# Redesigning an antibody Fv against a Bradyrhizobium DUF6894 protein

The starting design was an antibody Fv modelled with both chains against a DUF6894 family protein from Bradyrhizobium sp. LHD-71.

Target: MPRYFFNVYNGTERHVDDVGEVLLGCREAWHEATISAGQSLRGLDGKLLLGSDWCMEVLDESGHKLYSLHVSATVHE

Starting design: VH: QVQLVESGGGLVKPGGSLRLSCAASGFTFSDAVMNWVRQAPGKGLEWVGRIISTGGGVTTDHAAPVKGRFAISRDDSENTLYLQMNSLKTEDTAVYYCTTKLRIKGAPNFRILNVWGQGTMVTVSS VL: DIQMTQSPSSLSASVGDRVTITCRAGQSVDFKLNWYQQKPGKAPKLLIYAADNLQSGVPSRFSGSGSGTDFTLTISSLQREDFATYYCQQGYDTYSFGGGTKVEIK

Predicted complex (target, then binder):
């Protein structure tokens, strides 16, 4: 079964996934990415710098980027 | 029905070698990232290494204290994980567990260990 | 390697007490912090994964909290079967364990 990798850019540092997760296909990989984003947002409680981007990249075993999920925060006056 | 059973532990002198086995059942072994974790008598848990099956072979990673002395391998056709331990030291005395992550929804890319064997004891003593 | 400091190293408590165990990582591990229970002579058992998610079959008196560097395991009402040693483990870049907390029940 295919293995997918979930790299994260948390606004300050990059975390490369060198383990990955075996999932049934790319739809399952997208589902896991959205859950991970939700968990990350719940825990950010003032720790993500406003105006910066959080980004998850989902890759296949060939290193081909399948999805990017971006979360950004904007301050308005 | 998921099971991991370690074997091959025993008494060995410093400088000696020993090969541990872990028989797996109840899951697709080739998909699993397999790990070894050890615990010295009366001490805490210490990760030893892991192995991942890839399309062309395996990828391994080892903890610093055992790097160059221990080698992790696997036989996916026999559902078996191995730990070859060479140049053994008294500080390698421990119970050795094989362990993996299986079937945790919504937790991709987390190094979680939810399936464990019962361990096999390795004693390195003069 | 990310250093994991667990406290206290041991404690004694009575059945019904609220027990709190802390774990500090030497750098941020995001939410990638797991808790294990180990009873004498047995393999470790996963209790909590990703800081606050209760593993299937674990009693609701166990809970986890924290993110980044500071994490807590709480047993809301200690039971006789909770006599064990508890370990935190970061899964951020490798598999580093805390030194353990031995819980004795009076």
């Amino acid at each position: 079964m295919p293995r997918y990798f979930f790299n994260v850019y948390n606004g300050t540092e990059r975390h490369v996934d060198d383990v990955g997760e075996v999932l049934l296909g790319c739809r399952e990989a997208w589902h896991e990415a959205t859950i991970s984003a939700g968990q990350s947002l719940r825990g950010l409680d003032g720790k993500l710098l406003l105006g910066s981007d959080w980004c998850m990249e989902v890759l296949d075993e060939s290193g081909h980027k399948l999805y990017s999920l971006h979360v950004s925060a904007t301050v308005h006056e | 029905q998921v099971q991991l059973v370690e074997s091959g532990g025993g008494l060995v002198k410093p400088g000696g070698s020993l090969r541990l086995s872990c028989a797996a059942s109840g899951f697709t072994f080739s998909d699993a990232v397999m790990n070894w974790v050890r615990q010295a008598p009366g001490k805490g848990l210490e990760w030893v290494g892991r192995i991942i099956s890839t399309g062309g072979g395996v990828t391994t990673d080892h903890a610093a204290p055992v790097k160059g002395r221990f080698a992790i391998s696997r036989d996916d056709s026999e559902n078996t994980l191995y730990l070859q331990m060479n140049s053994l030291k008294t500080e390698d005395t421990a119970v050795y567990y094989c362990t993996t992550k299986l079937r945790i929804k919504g937790a991709p890319n987390f190094r979680i260990l939810n399936v464990w064997g019962q361990g096999t004891m390795v004693t390195v003593s003069s | 390697d990310i250093q994991m400091t667990q406290s206290p190293s041991s404690l004694s408590a009575s059945v019904g007490d609220r027990v709190t165990i802390t774990c500090r990582a030497g750098q941020s591990v995001d939410f990638k912090l797991n808790w294990y229970q180990q009873k004498p002579g047995k393999a470790p058992k996963l209790l909590i994964y990703a800081a606050d998610n209760l593993q299937s079959g674990v009693p609701s008196r166990f809970s986890g909290s924290g993110s980044g560097t500071d994490f807590t395991l709480t047993i809301s009402s200690l039971q006789r079967e909770d006599f064990a040693t508890y370990y935190c483990q970061q899964g951020y870049d490798t598999y580093s364990f805390g030194g353990g907390t031995k819980v004795e029940i009076k």

Heavy-chain CDR-H1 and CDR-H2 sat against target R3, D18, V19 and V22, while CDR-H3 reached target F6, D17, D18, E21 and E32. The light chain met target E13 and H15 in a loop, and S40, R42 and G43 in a helix. Numbering is sequential along each chain and follows no antibody scheme. All structures and binding effects here were computed, not measured. Each mutant was compared with its parent, the best design up to that point.

## 1. Heavy-chain D31V / light-chain F31Y

After D31V/F31Y, the binder was predicted to bind as before. Heavy-chain D31 hydrogen-bonded to target R3 through its backbone, so valine could keep that bond, and it also stayed against target V22. Light-chain Y31 added contact with target Q39 and a hydrogen bond to S40, without a net benefit for the pair. The parent stayed.

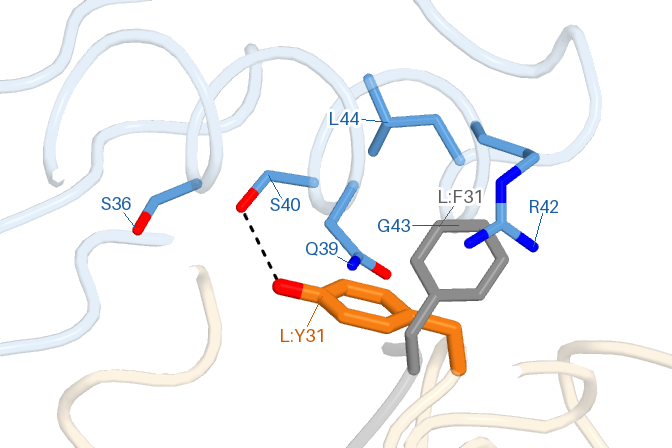
Light-chain F31Y near target Q39, S40 and G43, with the old side chain gray, the new one orange and target residues blue. Only one of the repeated predictions is pictured each time, with dashes for its possible hydrogen bonds; some don't hold up in repeat predictions, and the text doesn't count them.

## 2. Heavy-chain R50K

Modeling suggested that the binder retained its affinity upon R50K. The CDR-H2 arginine had formed a salt bridge with target D18, whereas lysine only grazed target V19. That bridge seemed dispensable, perhaps because heavy-chain R111 also paired with D18. The edit was not kept.

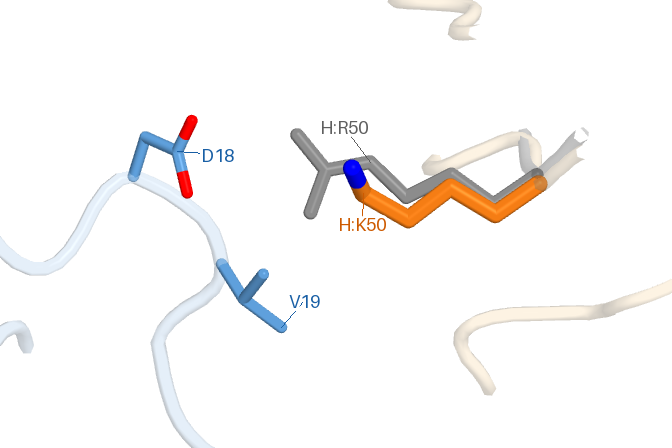
Heavy-chain R50K beside target D18 and V19.

## 3. Heavy-chain K101L/N109I

For binding, K101L/N109I was predicted to be highly detrimental. In CDR-H3, K101 had made a salt bridge with target E21, while N109 had hydrogen-bonded to the backbone of target F6 and rested against D17. Neither hydrophobic replacement could supply those polar interactions. However, the mutant could not be placed reliably, and the effects of the two edits could not be separated. Both were dropped.

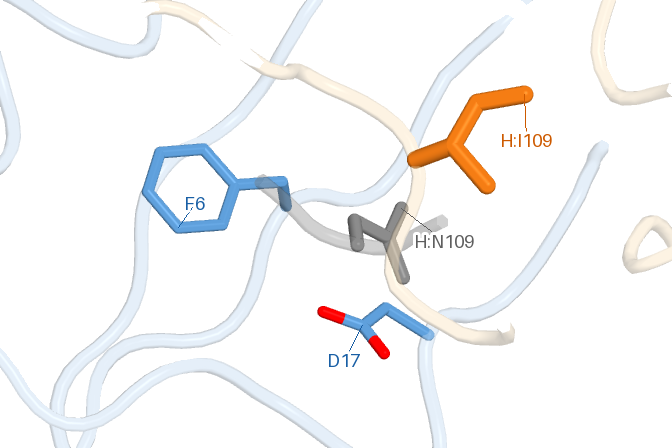
Heavy-chain N109I, laid onto the parent's pose, with target F6 and D17.

## 4. Heavy-chain R50Y/K105R

After R50Y/K105R, the binder was expected to bind tighter. Y50 exchanged the salt bridge to target D18 for packing against V19, a reasonable partner for an aromatic ring. In CDR-H3, K105 had only brushed target E32, and R105 was similarly marginal beside H31 and E32. Elsewhere, target G43 lost its packing with light-chain F31 but gained a backbone hydrogen bond to light-chain S67. Neither edit could be credited alone, and both went into the new parent.

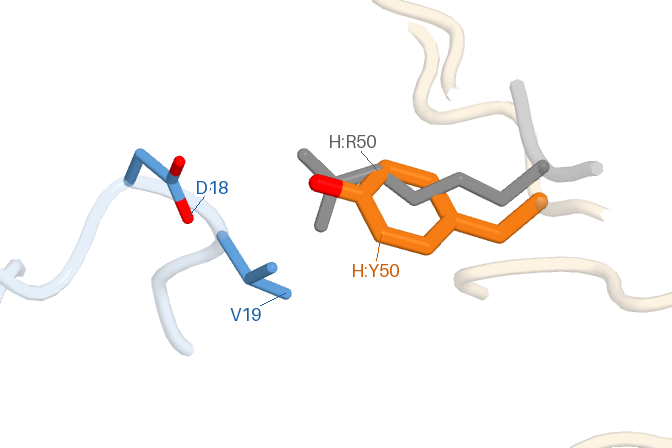
Heavy-chain R50Y beside target D18 and V19.

## 5. Heavy-chain G106T

Modeling suggested that the binder lost much of its affinity upon G106T. This CDR-H3 glycine had hydrogen-bonded to target E32 through its backbone, and the mutant had no trustworthy placement. A branched side chain may have blocked the close approach or disfavored the loop's shape. The parent was retained.

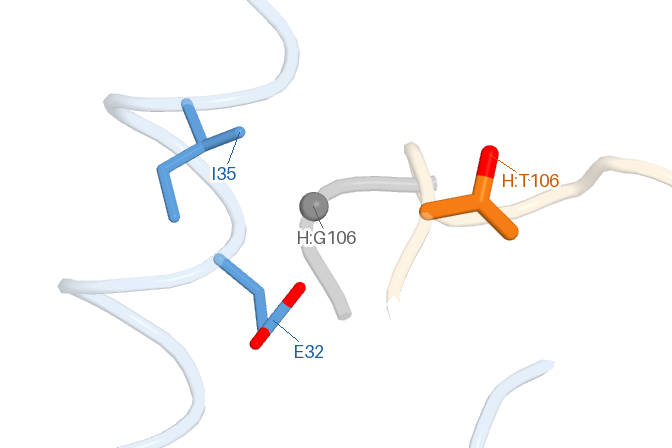
Heavy-chain G106T near target E32 and I35.

## 6. Heavy-chain G106M/P108R

The computed effect of G106M/P108R on binding was strongly detrimental. M106 lost the backbone bond to target E32 and merely skimmed I35 and Q39. R108 formed a salt bridge with target E32 but gave up proline's packing against F6 and S36. Hydrogen bonds from heavy-chain N109 and light-chain S67 to the target backbone also disappeared. The new charge pair apparently could not make up for a disturbed loop fit, and neither edit was kept.

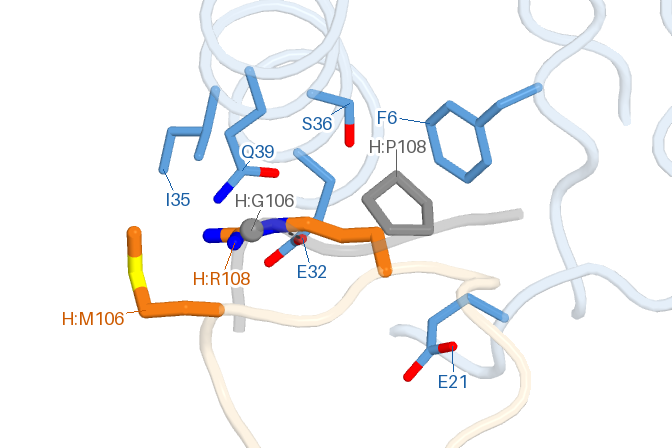
Heavy-chain G106M/P108R with target F6, E32, I35, S36 and Q39.

## 7. Heavy-chain N109G / light-chain K32L

After N109G/K32L, tighter binding was predicted. Heavy-chain N109 had contacted target F6, H15 and D17, whereas glycine made a backbone hydrogen bond to E21. Heavy-chain P108 and R111 gained packing against target E21 and V19, respectively, suggesting that CDR-H3 had settled closer. Light-chain position 32 made only glancing contact with target H15 before and after, though a contribution from it could not be excluded. This mutant became the parent.

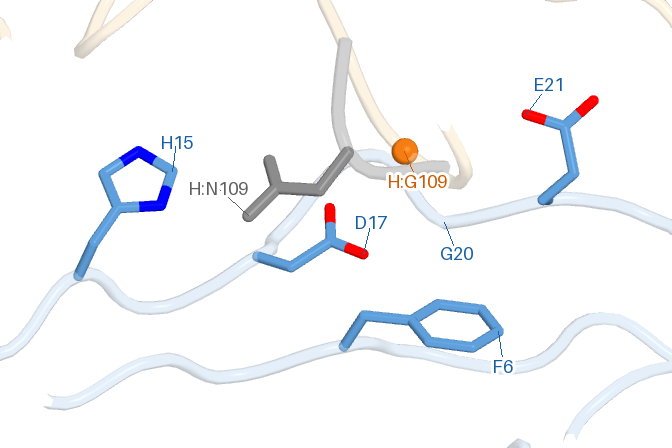
Heavy-chain N109G among target F6, H15, D17 and E21.

## 8. Heavy-chain F110Q

Modeling suggested that the binder gained affinity upon F110Q. The CDR-H3 phenylalanine had hardly reached target S36 and Q39, and glutamine only brushed S36, so the local contacts did not explain the gain. Farther away, light-chain L32 now packed against target H15, and light-chain S28 replaced Y92 as a hydrogen-bond partner of target E13. F110Q was carried forward.

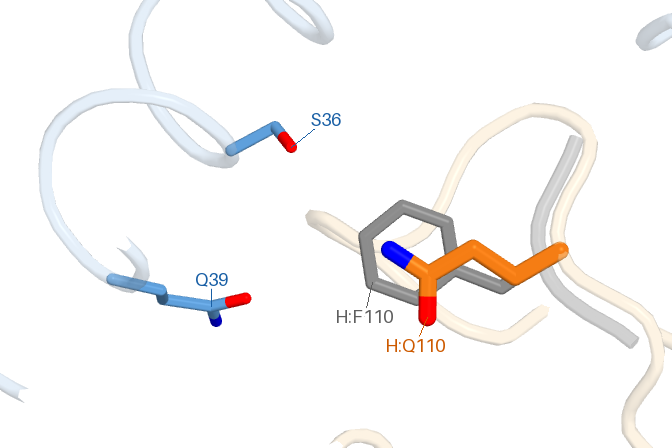
Heavy-chain F110Q near target S36 and Q39.

## 9. Heavy-chain Y50Q

For binding, Y50Q was predicted to be neutral. In this parent, Y50 lay only at the fringe of target D18 and V19, and glutamine kept a faint contact with V19. The aromatic ring therefore seemed unnecessary in this background. The parent kept Y50.

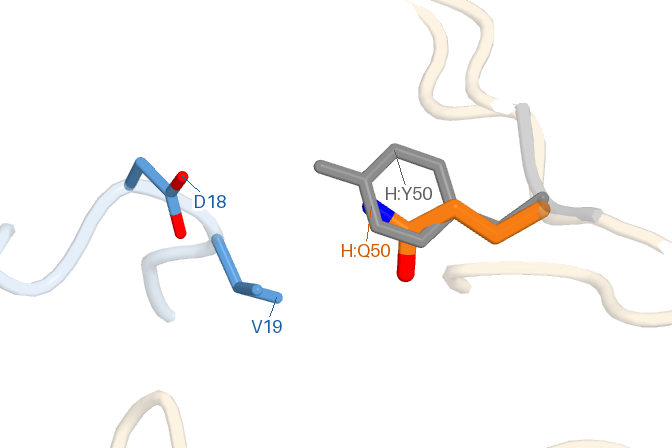
Heavy-chain Y50Q beside target D18 and V19.

## 10. Heavy-chain G109L

After G109L, the binder was expected to bind far more loosely. Leucine packed against target F6 and D17 but lost the backbone bond to E21. Heavy-chain G106 also lost a backbone bond to target S36, and heavy-chain R111 its packing against V19. Although new contacts appeared elsewhere, the side chain probably displaced CDR-H3 from its preferred position. Glycine stayed.

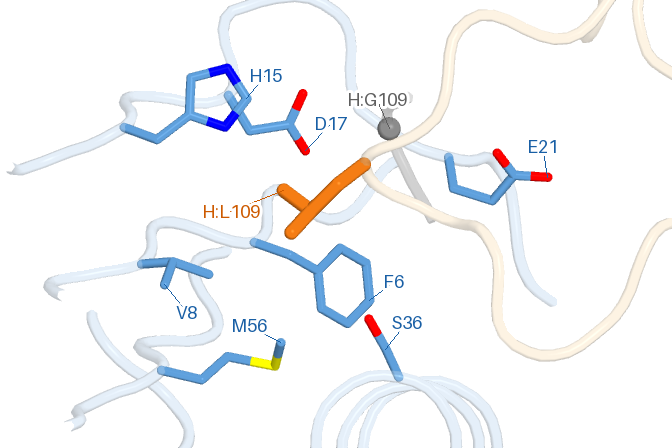
Heavy-chain G109L among target F6, D17, E21 and S36.

## 11. Light-chain Y92T

Modeling suggested that the binder lost affinity upon Y92T. This CDR-L3 position kept its backbone hydrogen bond to target H15, but the packing against that histidine vanished. Threonine was probably too short to replace the broad face of the ring. The edit was discarded.

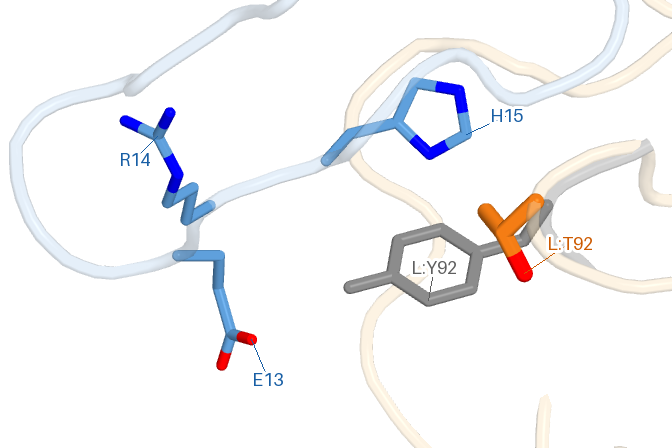
Light-chain Y92T beside target E13, R14 and H15.

## 12. Heavy-chain R105K

The reversion R105K was computed to be neutral for binding. R105 had by now formed a salt bridge with target E32, while lysine only grazed E32 and Q39. The bridge apparently added little, although both residues were positive and the need for that charge went untested. R105 remained.

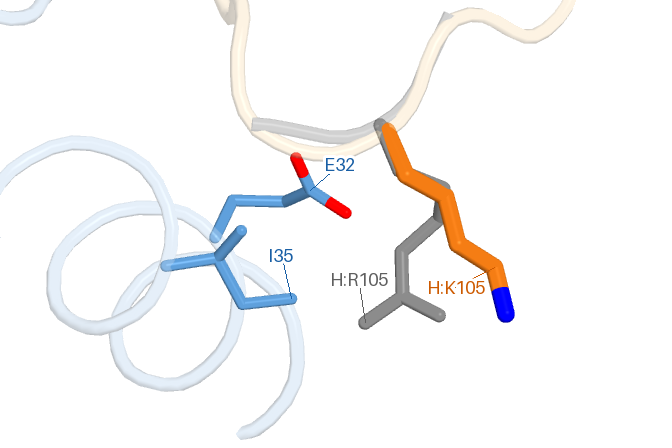
Heavy-chain R105K near target E32 and I35.

## 13. Light-chain D30E/Y92F

After D30E/Y92F, looser binding was predicted. In CDR-L1, E30 kept aspartate's hydrogen bond to target N10 but lost the packing there and brought its negative charge close to target E13. The bond from light-chain S28 to E13 also disappeared. F92 preserved both the packing and the backbone bond with target H15, so repulsion at position 30 was the likelier cause, though it was not isolated. The parent was unchanged.

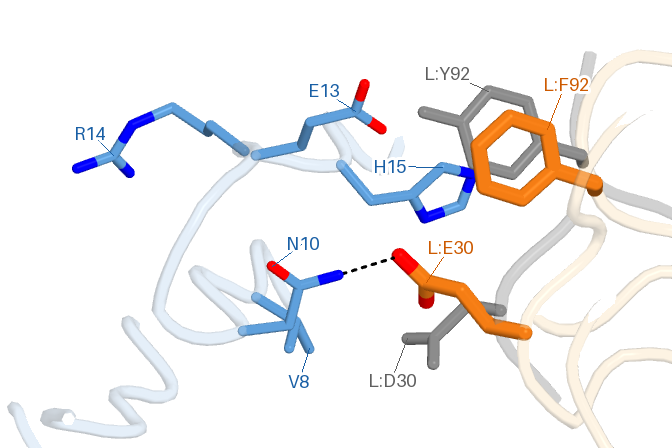
Light-chain D30E/Y92F with target N10, E13 and H15.

## 14. Heavy-chain G109Y

Modeling indicated a loss of affinity upon G109Y. Tyrosine lay against target F6, V8, D17 and M56, but the backbone bond to E21 was gone, as was the packing of heavy-chain P108 and R111 against target E32 and V19. The penalty was smaller than with leucine, perhaps because the ring's wider contact partly repaid the disturbance to the loop. The parent kept G109.

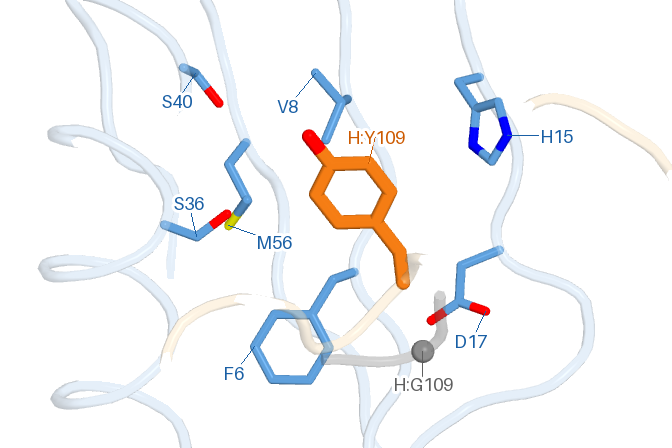
Heavy-chain G109Y among target F6, V8, D17 and M56.

## 15. Heavy-chain I52D / light-chain D30Y

For binding, I52D/D30Y was predicted to be detrimental. Heavy-chain D52 traded hydrophobic contact with target V19 for a salt bridge to R3, while heavy-chain V33 came away from V19 and heavy-chain D31 lost its bond to R3. Light-chain Y30 left target N10 for E13 and H15, and light-chain Y92 lost its backbone bond to H15. Either rearrangement could have been responsible, and neither edit was kept.

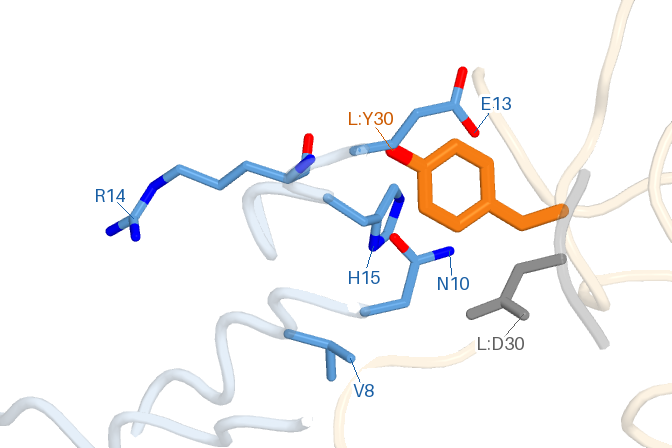
Light-chain D30Y with target N10, E13 and H15.

## 16. Heavy-chain S53K

After S53K, the binder was expected to bind as before. Serine and lysine alike scarcely reached target R3, so this CDR-H2 position probably had room for the longer, charged side chain. The parent stayed.

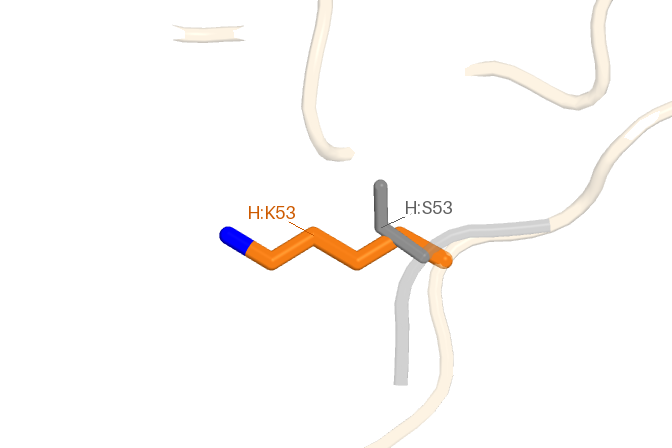
Heavy-chain S53K, with no target residue close enough to be drawn.

## The final design and what the target favored

The best design was mutant 8, carrying heavy-chain R50Y/K105R/N109G/F110Q and light-chain K32L. It was predicted to bind far better than the start, with a confidently modelled interface.

Final design: VH: QVQLVESGGGLVKPGGSLRLSCAASGFTFSDAVMNWVRQAPGKGLEWVGYIISTGGGVTTDHAAPVKGRFAISRDDSENTLYLQMNSLKTEDTAVYYCTTKLRIRGAPGQRILNVWGQGTMVTVSS VL: DIQMTQSPSSLSASVGDRVTITCRAGQSVDFLLNWYQQKPGKAPKLLIYAADNLQSGVPSRFSGSGSGTDFTLTISSLQREDFATYYCQQGYDTYSFGGGTKVEIK

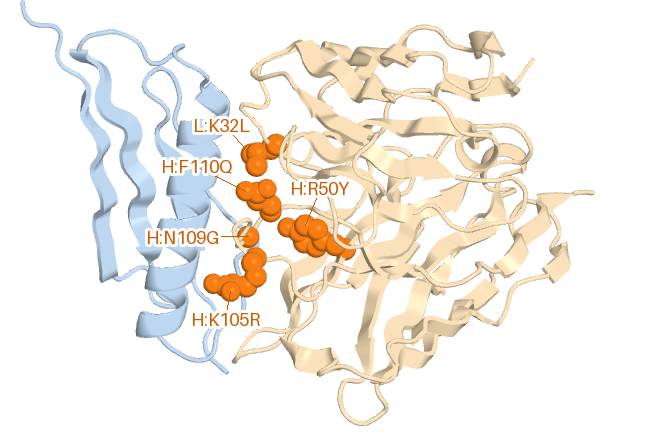
The final complex, with the target pale blue, the binder pale orange and side chains that differ from the start as orange spheres.

The predictions favored a CDR-H3 that laid its backbone against the target. That meant glycine at heavy-chain 106, bonding to target E32 and S36, and at 109, bonding to E21, with P108 packed against target F6 between them. Heavy-chain K101 and R111 supplied positive partners for target E21 and D18, though neither was edited alone. At heavy-chain 110, glutamine was preferred to phenylalanine.

Around that loop, the favored design covered target V19 with hydrophobic heavy-chain V33 and I52, and met target H15 with an aromatic ring at light-chain 92. It also kept the short light-chain D30 beside target N10, and light-chain F31 and D52 against the target helix. Heavy-chain 50, 53 and 105 tolerated the single substitutions tried.

The predictions argued against adding side chains at heavy-chain 106 or 109 and against removing the ring at light-chain 92. Less certainly, they disfavored moving negative charge toward target E13 or stripping the hydrophobic cover from target V19. New salt bridges and extra packing did not pay off when they came with a disturbed CDR-H3 fit.